Nanobody mutations at a helix, loop and strand site on RcsC

This site on RcsC, a sensor histidine kinase from Burkholderiaceae, poses a problem of mixed chemistry. Aromatic and aliphatic side chains lie among acidic, basic and neutral polar ones, so a binder must cover the nonpolar groups while leaving the polar groups with partners or with access to water.

Target sequence: MKVLLVDDYSATTDLLADVACSMGHAVTKAYCGADALVAAGGDGAFDFILVDIGLPDINGHELCLRLRASEKYASRRIFSMTAYDDVRERFDMSCFDGQLVKPLSLEQFESLLSD

Starting nanobody (VHH): QVQLQESGGGLVQAGSSLRLACAATGSGLDILNMGWYRQAPGKQRGMVAIIADDGRTEYADSVKGRFTISRDNAKNTVYLQMNSLKPEDTATYYCHAFILHEYGGGLIALNYWGQGTQVTVSS

All structures and outcomes here are computed by a model, and although plausible, none has been measured. Numbering is sequential along each chain and follows no antibody scheme. Each mutant is built on the running best, initially the starting nanobody, and compared with it.

Mutant 1. A52K changes a CDR2 alanine that rests against the target's Phe91. The mutant ranks better and becomes the running best. Lys52 keeps that contact, lies along the target's Glu89 and hydrogen bonds to the backbone of its Arg88 and Arg90, while binder Arg56 gives up its backbone bonds in this region. Lysine probably suits the position because its methylenes can cover the ring while its amine reaches backbone carbonyls.

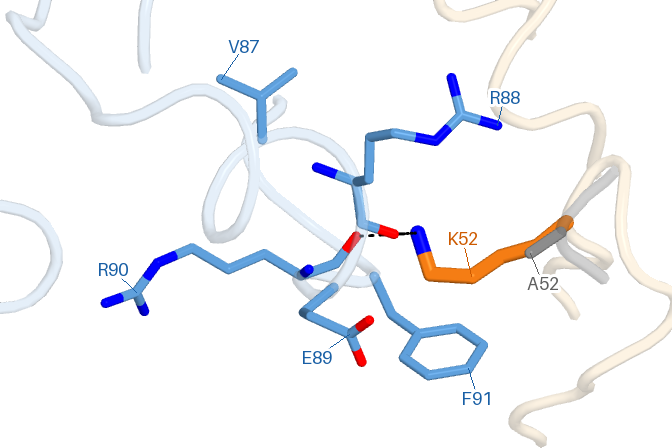
A52K beside target residues Val87 to Phe91, with the old side chain in gray, the new one in orange and the target's residues in blue. Dashes in these pictures mark polar contacts in a single prediction; only those that persist from model to model count as bonds in the text.

Mutant 2. N33Q in CDR1 is combined with L100Y and G104R in CDR3. On the target, the asparagine bonds to the Phe91 backbone, the leucine grazes Tyr84 and Val101, and the glycine's backbone bonds to Ser105. The combination ranks far worse. Gln33 and Arg104 keep those bonds, Arg104 adds a salt bridge to the target's Glu107, and Tyr100 meets its Val87. Binder Phe98, however, loses contact with the target's Val87 and Gln99. The larger side chains may disturb CDR3, but no single mutation can be blamed.

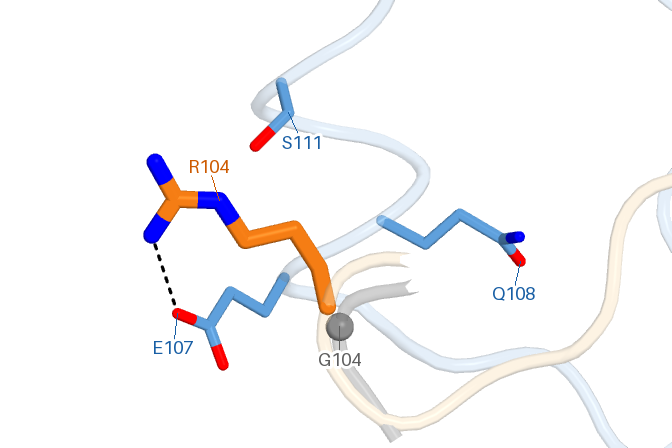
G104R with the target's Glu107, Gln108 and Ser111.

Mutant 3. Y103W enlarges a CDR3 ring that lies against the target's Gln108 and Ser111. The ranking is essentially unchanged, and the tyrosine stays. Trp103 covers the same residues and the neighboring Leu112, while binder Ile108 leaves the target's Phe79. This helix surface appears to accept a larger ring without rewarding it.

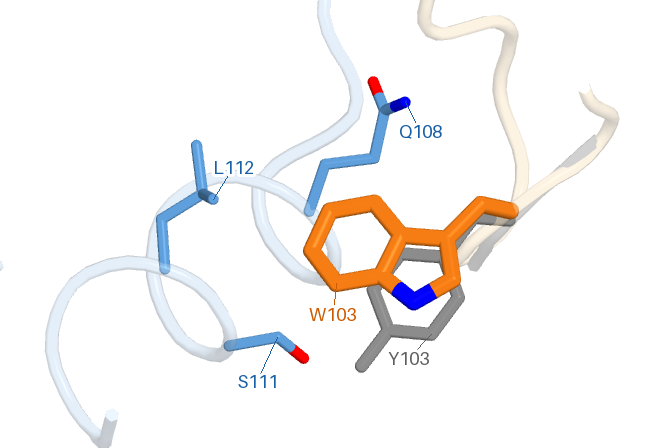
Y103W with the target's Gln108, Ser111 and Leu112.

Mutant 4. F98N replaces a CDR3 phenylalanine that contacts the target's Val87 and Gln99. This mutant ranks better and is carried forward. Asn98 hydrogen bonds to that glutamine. Elsewhere, binder Asp30 and Leu32 engage the target's Arg88, and framework Tyr37 bonds to its Ser94. A compact, neutral amide may fit this partly polar space more easily than a ring, letting nearby residues settle against the target.

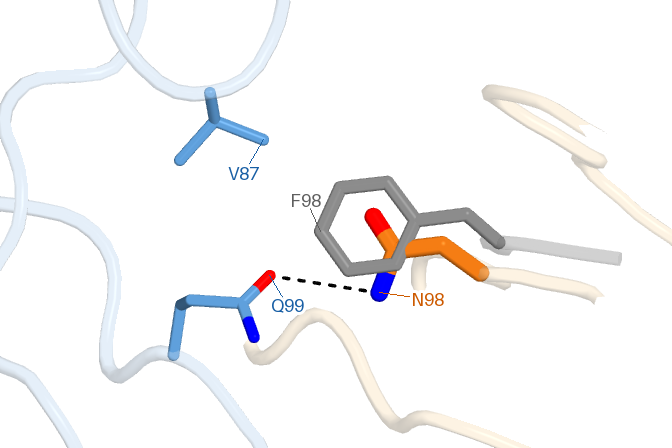
F98N with the target's Val87 and Gln99.

Mutant 5. E58I removes a charge from a CDR2 side chain lying against the target's Phe91. The mutant ranks level with the running best and is not kept. Ile58 touches the same ring, and nothing else shifts. The contact probably relies on side-chain carbons, which both residues supply.

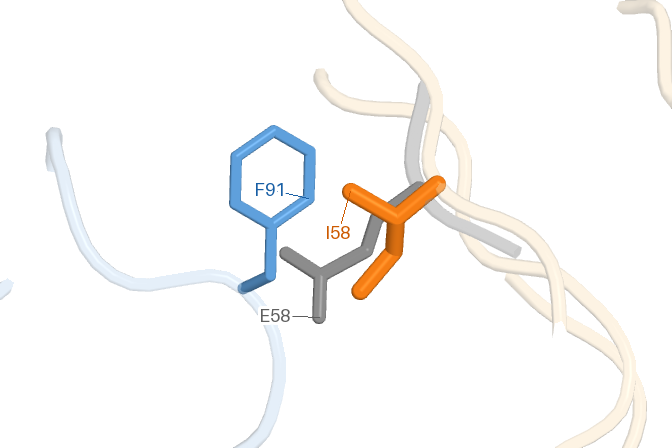
E58I with the target's Phe91.

Mutant 6. Y103F, G105L and N111D all fall in CDR3. In the running best, the tyrosine covers the target's Gln108, Ser111 and Leu112 and bonds to Asp115 and the helix backbone. The glycine skims the target's Ser105 and Glu107, and the asparagine bonds to its backbone at Met93, Phe96 and Asp97. Together the mutations rank far worse. Phe103 stays on the helix but lacks the hydroxyl's bonds, Leu105 adds little, and Asp111 trades the backbone bonds for one to the target's Gln99. Binder Gly104 also loses its backbone bonds. Weakened anchoring along CDR3 is a likely cause, though each mutation's share is unknown.

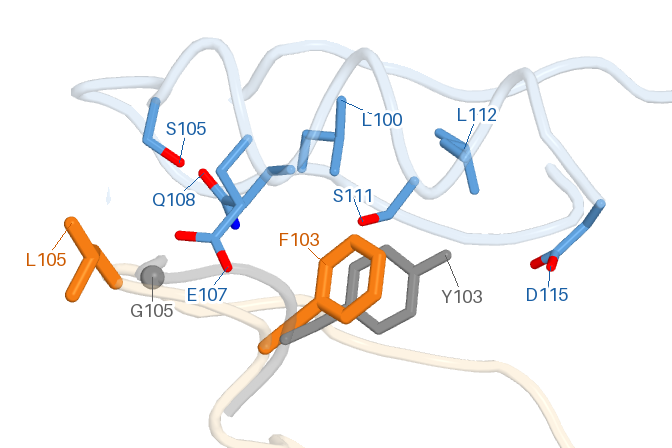
Y103F and G105L with target residues including Ser105, Glu107, Gln108, Ser111 and Asp115.

Mutant 7. K52A removes the lysine that touches the target's Phe91 and bonds to the backbone of its Arg88 and Arg90. The reversion ranks worse, so the lysine remains. Ala52 hardly reaches the ring, and binder Asp30 and Leu32 let go of the target's Arg88. Binder Asn33 and Arg56 pick up the backbone bonds, apparently without making up for the lysine.

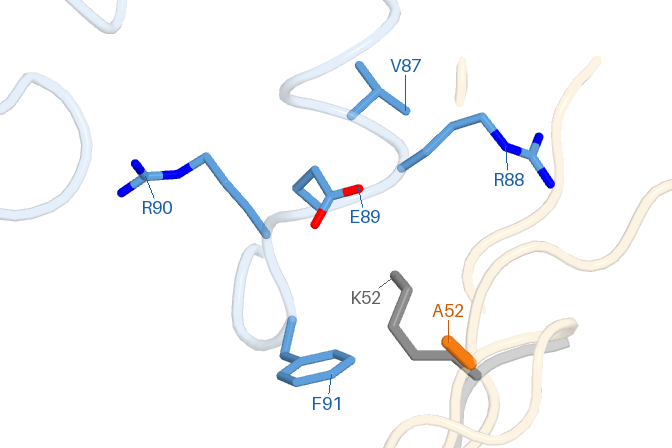
K52A with target residues Val87 to Phe91.

Mutant 8. D30N in CDR1, E58I in CDR2 and I108A in CDR3 are made together. The aspartate forms a salt bridge with the target's Arg88, the glutamate touches its Phe91, and the isoleucine sits against its Phe79 and Leu100. The triple mutant ranks better, and all three mutations enter the running best. Asn30 has no stable partner, Ile58 keeps the ring contact, and Ala108 only brushes the target around Gln99 to Val101. These sparser contacts do not explain the gain. E58I alone has no clear effect, and neither of the others is tested alone.

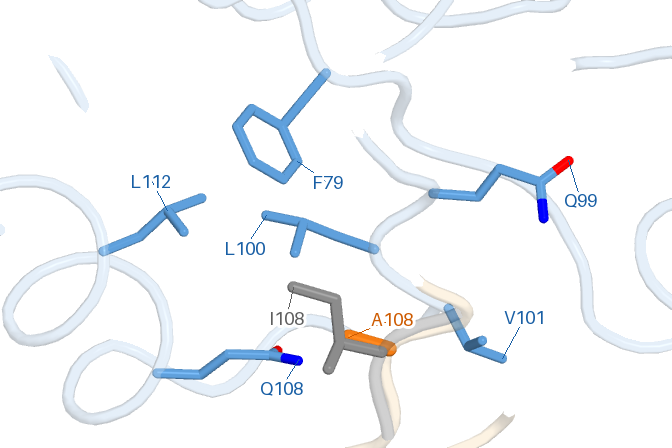
I108A with the target's Phe79, Gln99, Leu100, Val101, Gln108 and Leu112.

Mutant 9. T57V swaps a hydroxyl for a methyl group on a CDR2 residue at the fringe of the target's Phe91. The ranking holds steady, and the threonine is retained. Val57 is just as peripheral, which suggests that the hydroxyl matters little to the interface.

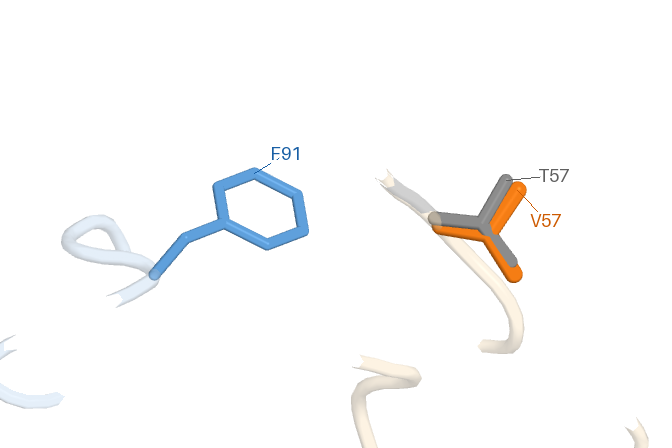
T57V with the target's Phe91.

Mutant 10. N98K lengthens and charges the CDR3 asparagine, which now makes only light contact with the target's Gln99. The result ranks worse. Lys98 hydrogen bonds to the target's Gln99 and Val87 backbone, but binder His96 loses contact with its Ser94. The new bonds may not repay the cost of confining a long, charged side chain here.

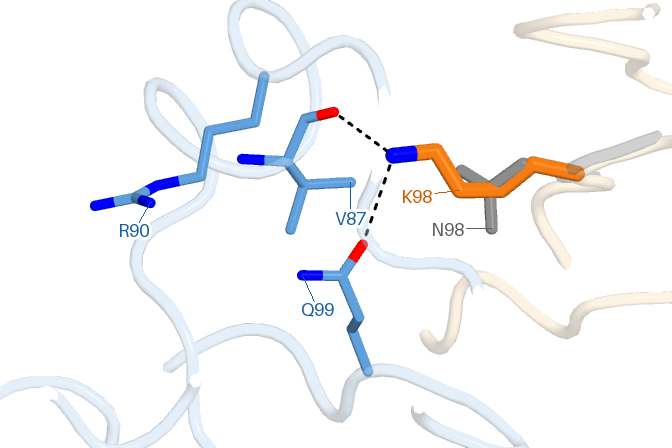
N98K with the target's Val87, Arg90 and Gln99.

Mutant 11. N111K replaces the CDR3 asparagine that bonds to the target's backbone at Met93, Phe96 and Asp97. On its own, this mutation ranks far worse. Lys111 loses all those bonds and merely leans on the target's Ser94. The short amide, able both to donate and to accept hydrogen bonds, probably matches this loop in a way that lysine cannot. The aspartate in mutant 6 loses the same bonds.

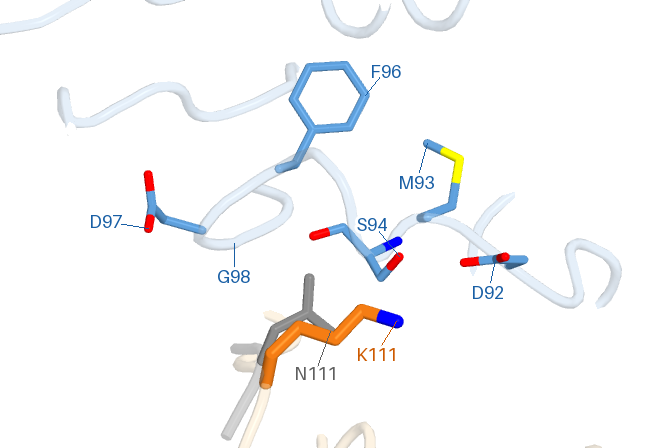
N111K with target residues Asp92 to Ser94 and Phe96 to Gly98.

Mutant 12. K52A, N98K and A108I alter the lysine bonded to the target's Arg88 and Arg90 backbone, the asparagine near its Gln99, and the alanine that skims its strand. The mutant ranks far worse. Ala52 retains only the contact with the target's Phe91, Lys98 bonds to its Val87, Arg90 and Gln99, and Ile108 meets its Phe79, Leu100 and Leu112. Binder Tyr37 and Ile50 both detach from the target's Asp92. K52A and N98K each rank worse alone, so their costs plausibly combine, leaving the isoleucine's role unresolved.

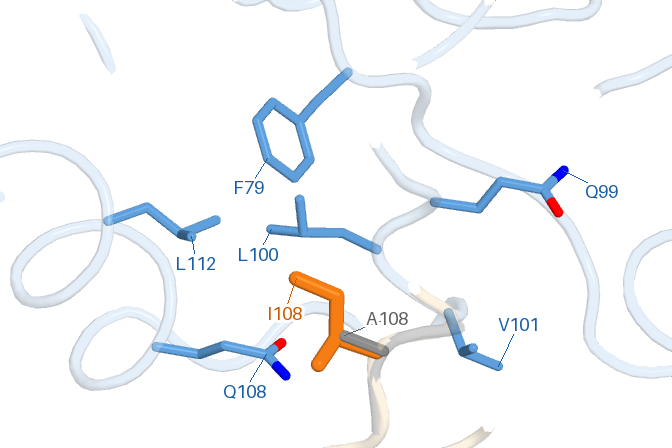
A108I with the target's Phe79, Gln99, Leu100, Val101, Gln108 and Leu112.

Mutant 13. G106L adds a side chain to a CDR3 glycine that passes close to the target's Ser105 and Gln108. It ranks worse than the running best. Leu106 contacts the target's Leu104 and Gln108. Binder Gly105 gains a backbone bond to Gln108, but binder Gly104 and Leu107 lose theirs to Ser105 and Gln108, respectively. The turn may need glycine's small size or flexibility to hold its position.

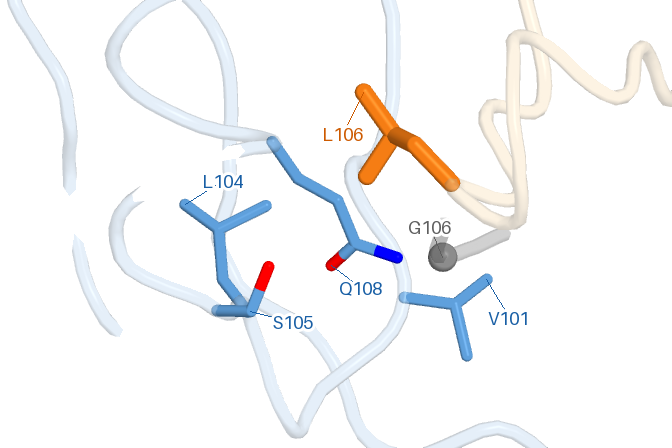
G106L with the target's Val101, Leu104, Ser105 and Gln108.

Mutant 14. N98R puts arginine in place of the asparagine lightly touching the target's Gln99. This substitution ranks far worse. Arg98 bonds to the target's Gln99 and to the backbone of its Val87 and Arg90, and it touches Met93. As with lysine, binder His96 leaves the target's Ser94. Phenylalanine, lysine and arginine all fare worse than asparagine here, which points to limited room, with positive charge a possible further cost.

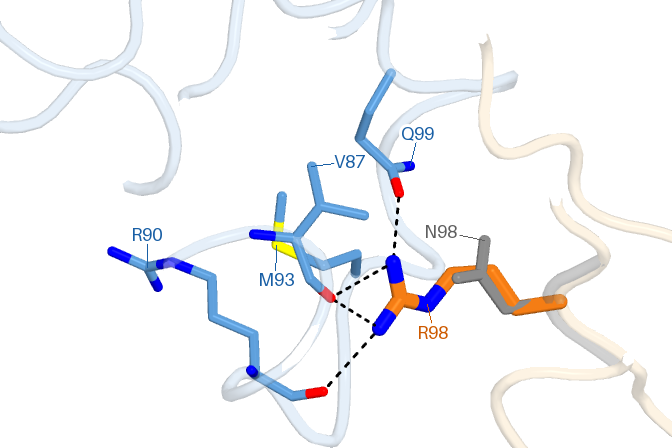
N98R with the target's Val87, Arg90, Met93 and Gln99.

Mutant 15. N33D, Y103R and A108I are combined. The asparagine grazes the target's Arg90 and Phe91, the tyrosine covers its helix and bonds to Asp115, and the alanine skims its strand. The ranking barely moves, and none is adopted. Asp33 remains marginal, Arg103 lies on the target's Ser111 and Leu112 and forms a salt bridge with Asp115, and Ile108 meets its Phe79, Leu100 and Leu112. Arginine may reproduce the tyrosine's mix of surface contact and hydrogen-bond donation, although opposing effects could be cancelling.

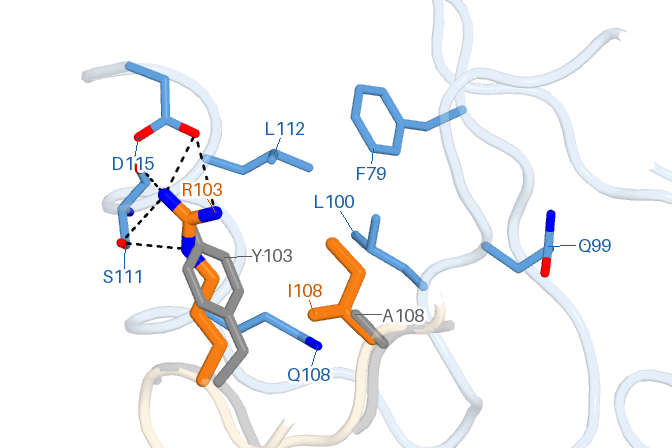
Y103R and A108I with target residues including Phe79, Leu100, Ser111, Leu112 and Asp115.

Mutant 16. L100F enlarges a CDR3 leucine in slight contact with the target's Tyr84 and Val101. The mutant ranks about the same, so the leucine stays. Phe100 lies against the target's Val87 and Arg88, and binder Leu32 also reaches that valine. There seems to be room for a ring, but the added contact brings no evident benefit.

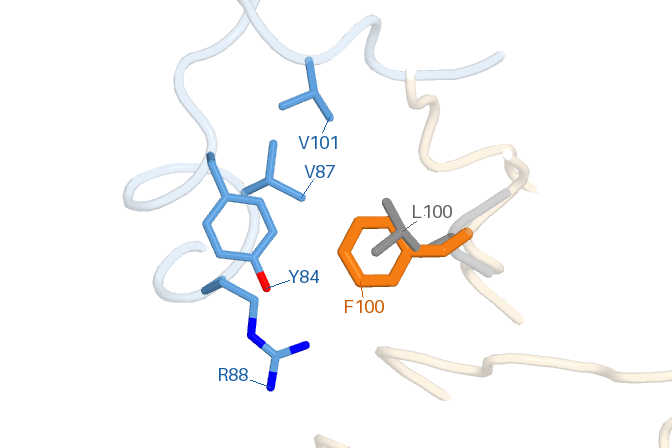
L100F with the target's Tyr84, Val87, Arg88 and Val101.

Mutant 17. N33F, T57K and I58Y change residues around the target's Phe91, which the isoleucine contacts and the other two only graze. The set ranks far worse. Phe33 and Tyr58 both meet the ring, Lys57 finds no lasting partner, and binder Lys52 gains a salt bridge to the target's Glu89. As in mutant 12, binder Tyr37 and Ile50 lose the target's Asp92. Added bulk may displace this loop, though the responsible mutation is not isolated.

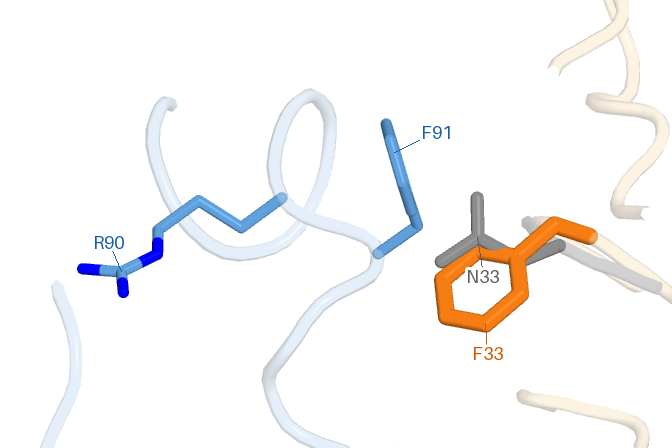
N33F with the target's Arg90 and Phe91.

Mutant 18. G104D replaces the CDR3 glycine whose backbone bonds to the target's Ser105 and Gln108. There is no clear change in rank, and the glycine is retained. Asp104 keeps the Ser105 bond, loses the backbone bond to Gln108, lies against the target's Glu107 and Gln108, and bonds to its Ser111. The gains and the loss may roughly balance.

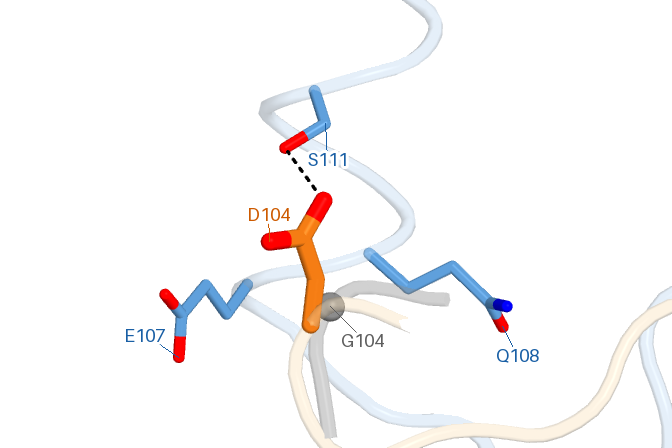
G104D with the target's Glu107, Gln108 and Ser111.

The best design overall is mutant 8, which carries D30N, A52K, E58I, F98N and I108A. It ranks far better than the starting nanobody, and its interface is predicted with confidence.

Final sequence: QVQLQESGGGLVQAGSSLRLACAATGSGLNILNMGWYRQAPGKQRGMVAIIKDDGRTIYADSVKGRFTISRDNAKNTVYLQMNSLKPEDTATYYCHANILHEYGGGLAALNYWGQGTQVTVSS

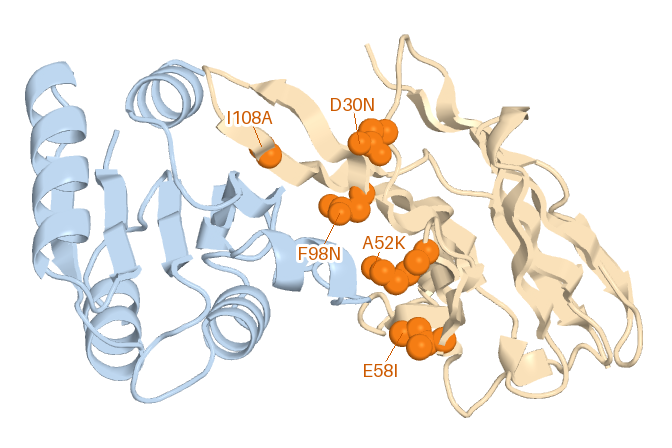
The whole final complex, with the target in pale blue, the binder in pale orange and the side chains that differ from the start as orange spheres.

Along the target's Arg88 to Asp97 stretch, the predictions favor a binder that satisfies exposed backbone. The clearest support is for Lys52, which reaches the backbone of the target's Arg88 and Arg90, and Asn111, which bonds to that of Met93, Phe96 and Asp97. Binder position 98, beside the target's Gln99, does best with a small, neutral amide. In the final model, binder Ile50, Lys52, Arg56 and Ile58 cover the target's Phe91, Asp53 pairs with its Arg88, and framework Tyr37 holds its Asp92 and Ser94.

Farther along, the backbone of binder Leu107 and Ala109 pairs with the target's strand at Val101 and Gln99, and glycine is preferred to leucine at binder position 106. Binder position 103 appears to suit a large side chain with a hydrogen-bond donor against the helix near the target's Ser111. Binder positions 57, 58, 100 and 104 tolerate the single substitutions tried.

The predictions disfavor long or bulky residues at binder position 98, lysine at 111, alanine at 52, and combinations that pull Tyr37 and Ile50 away from the target's Asp92. Extra contacts alone are a poor guide to predicted binding, since several mutants that add hydrogen bonds or salt bridges lose existing contacts and rank worse.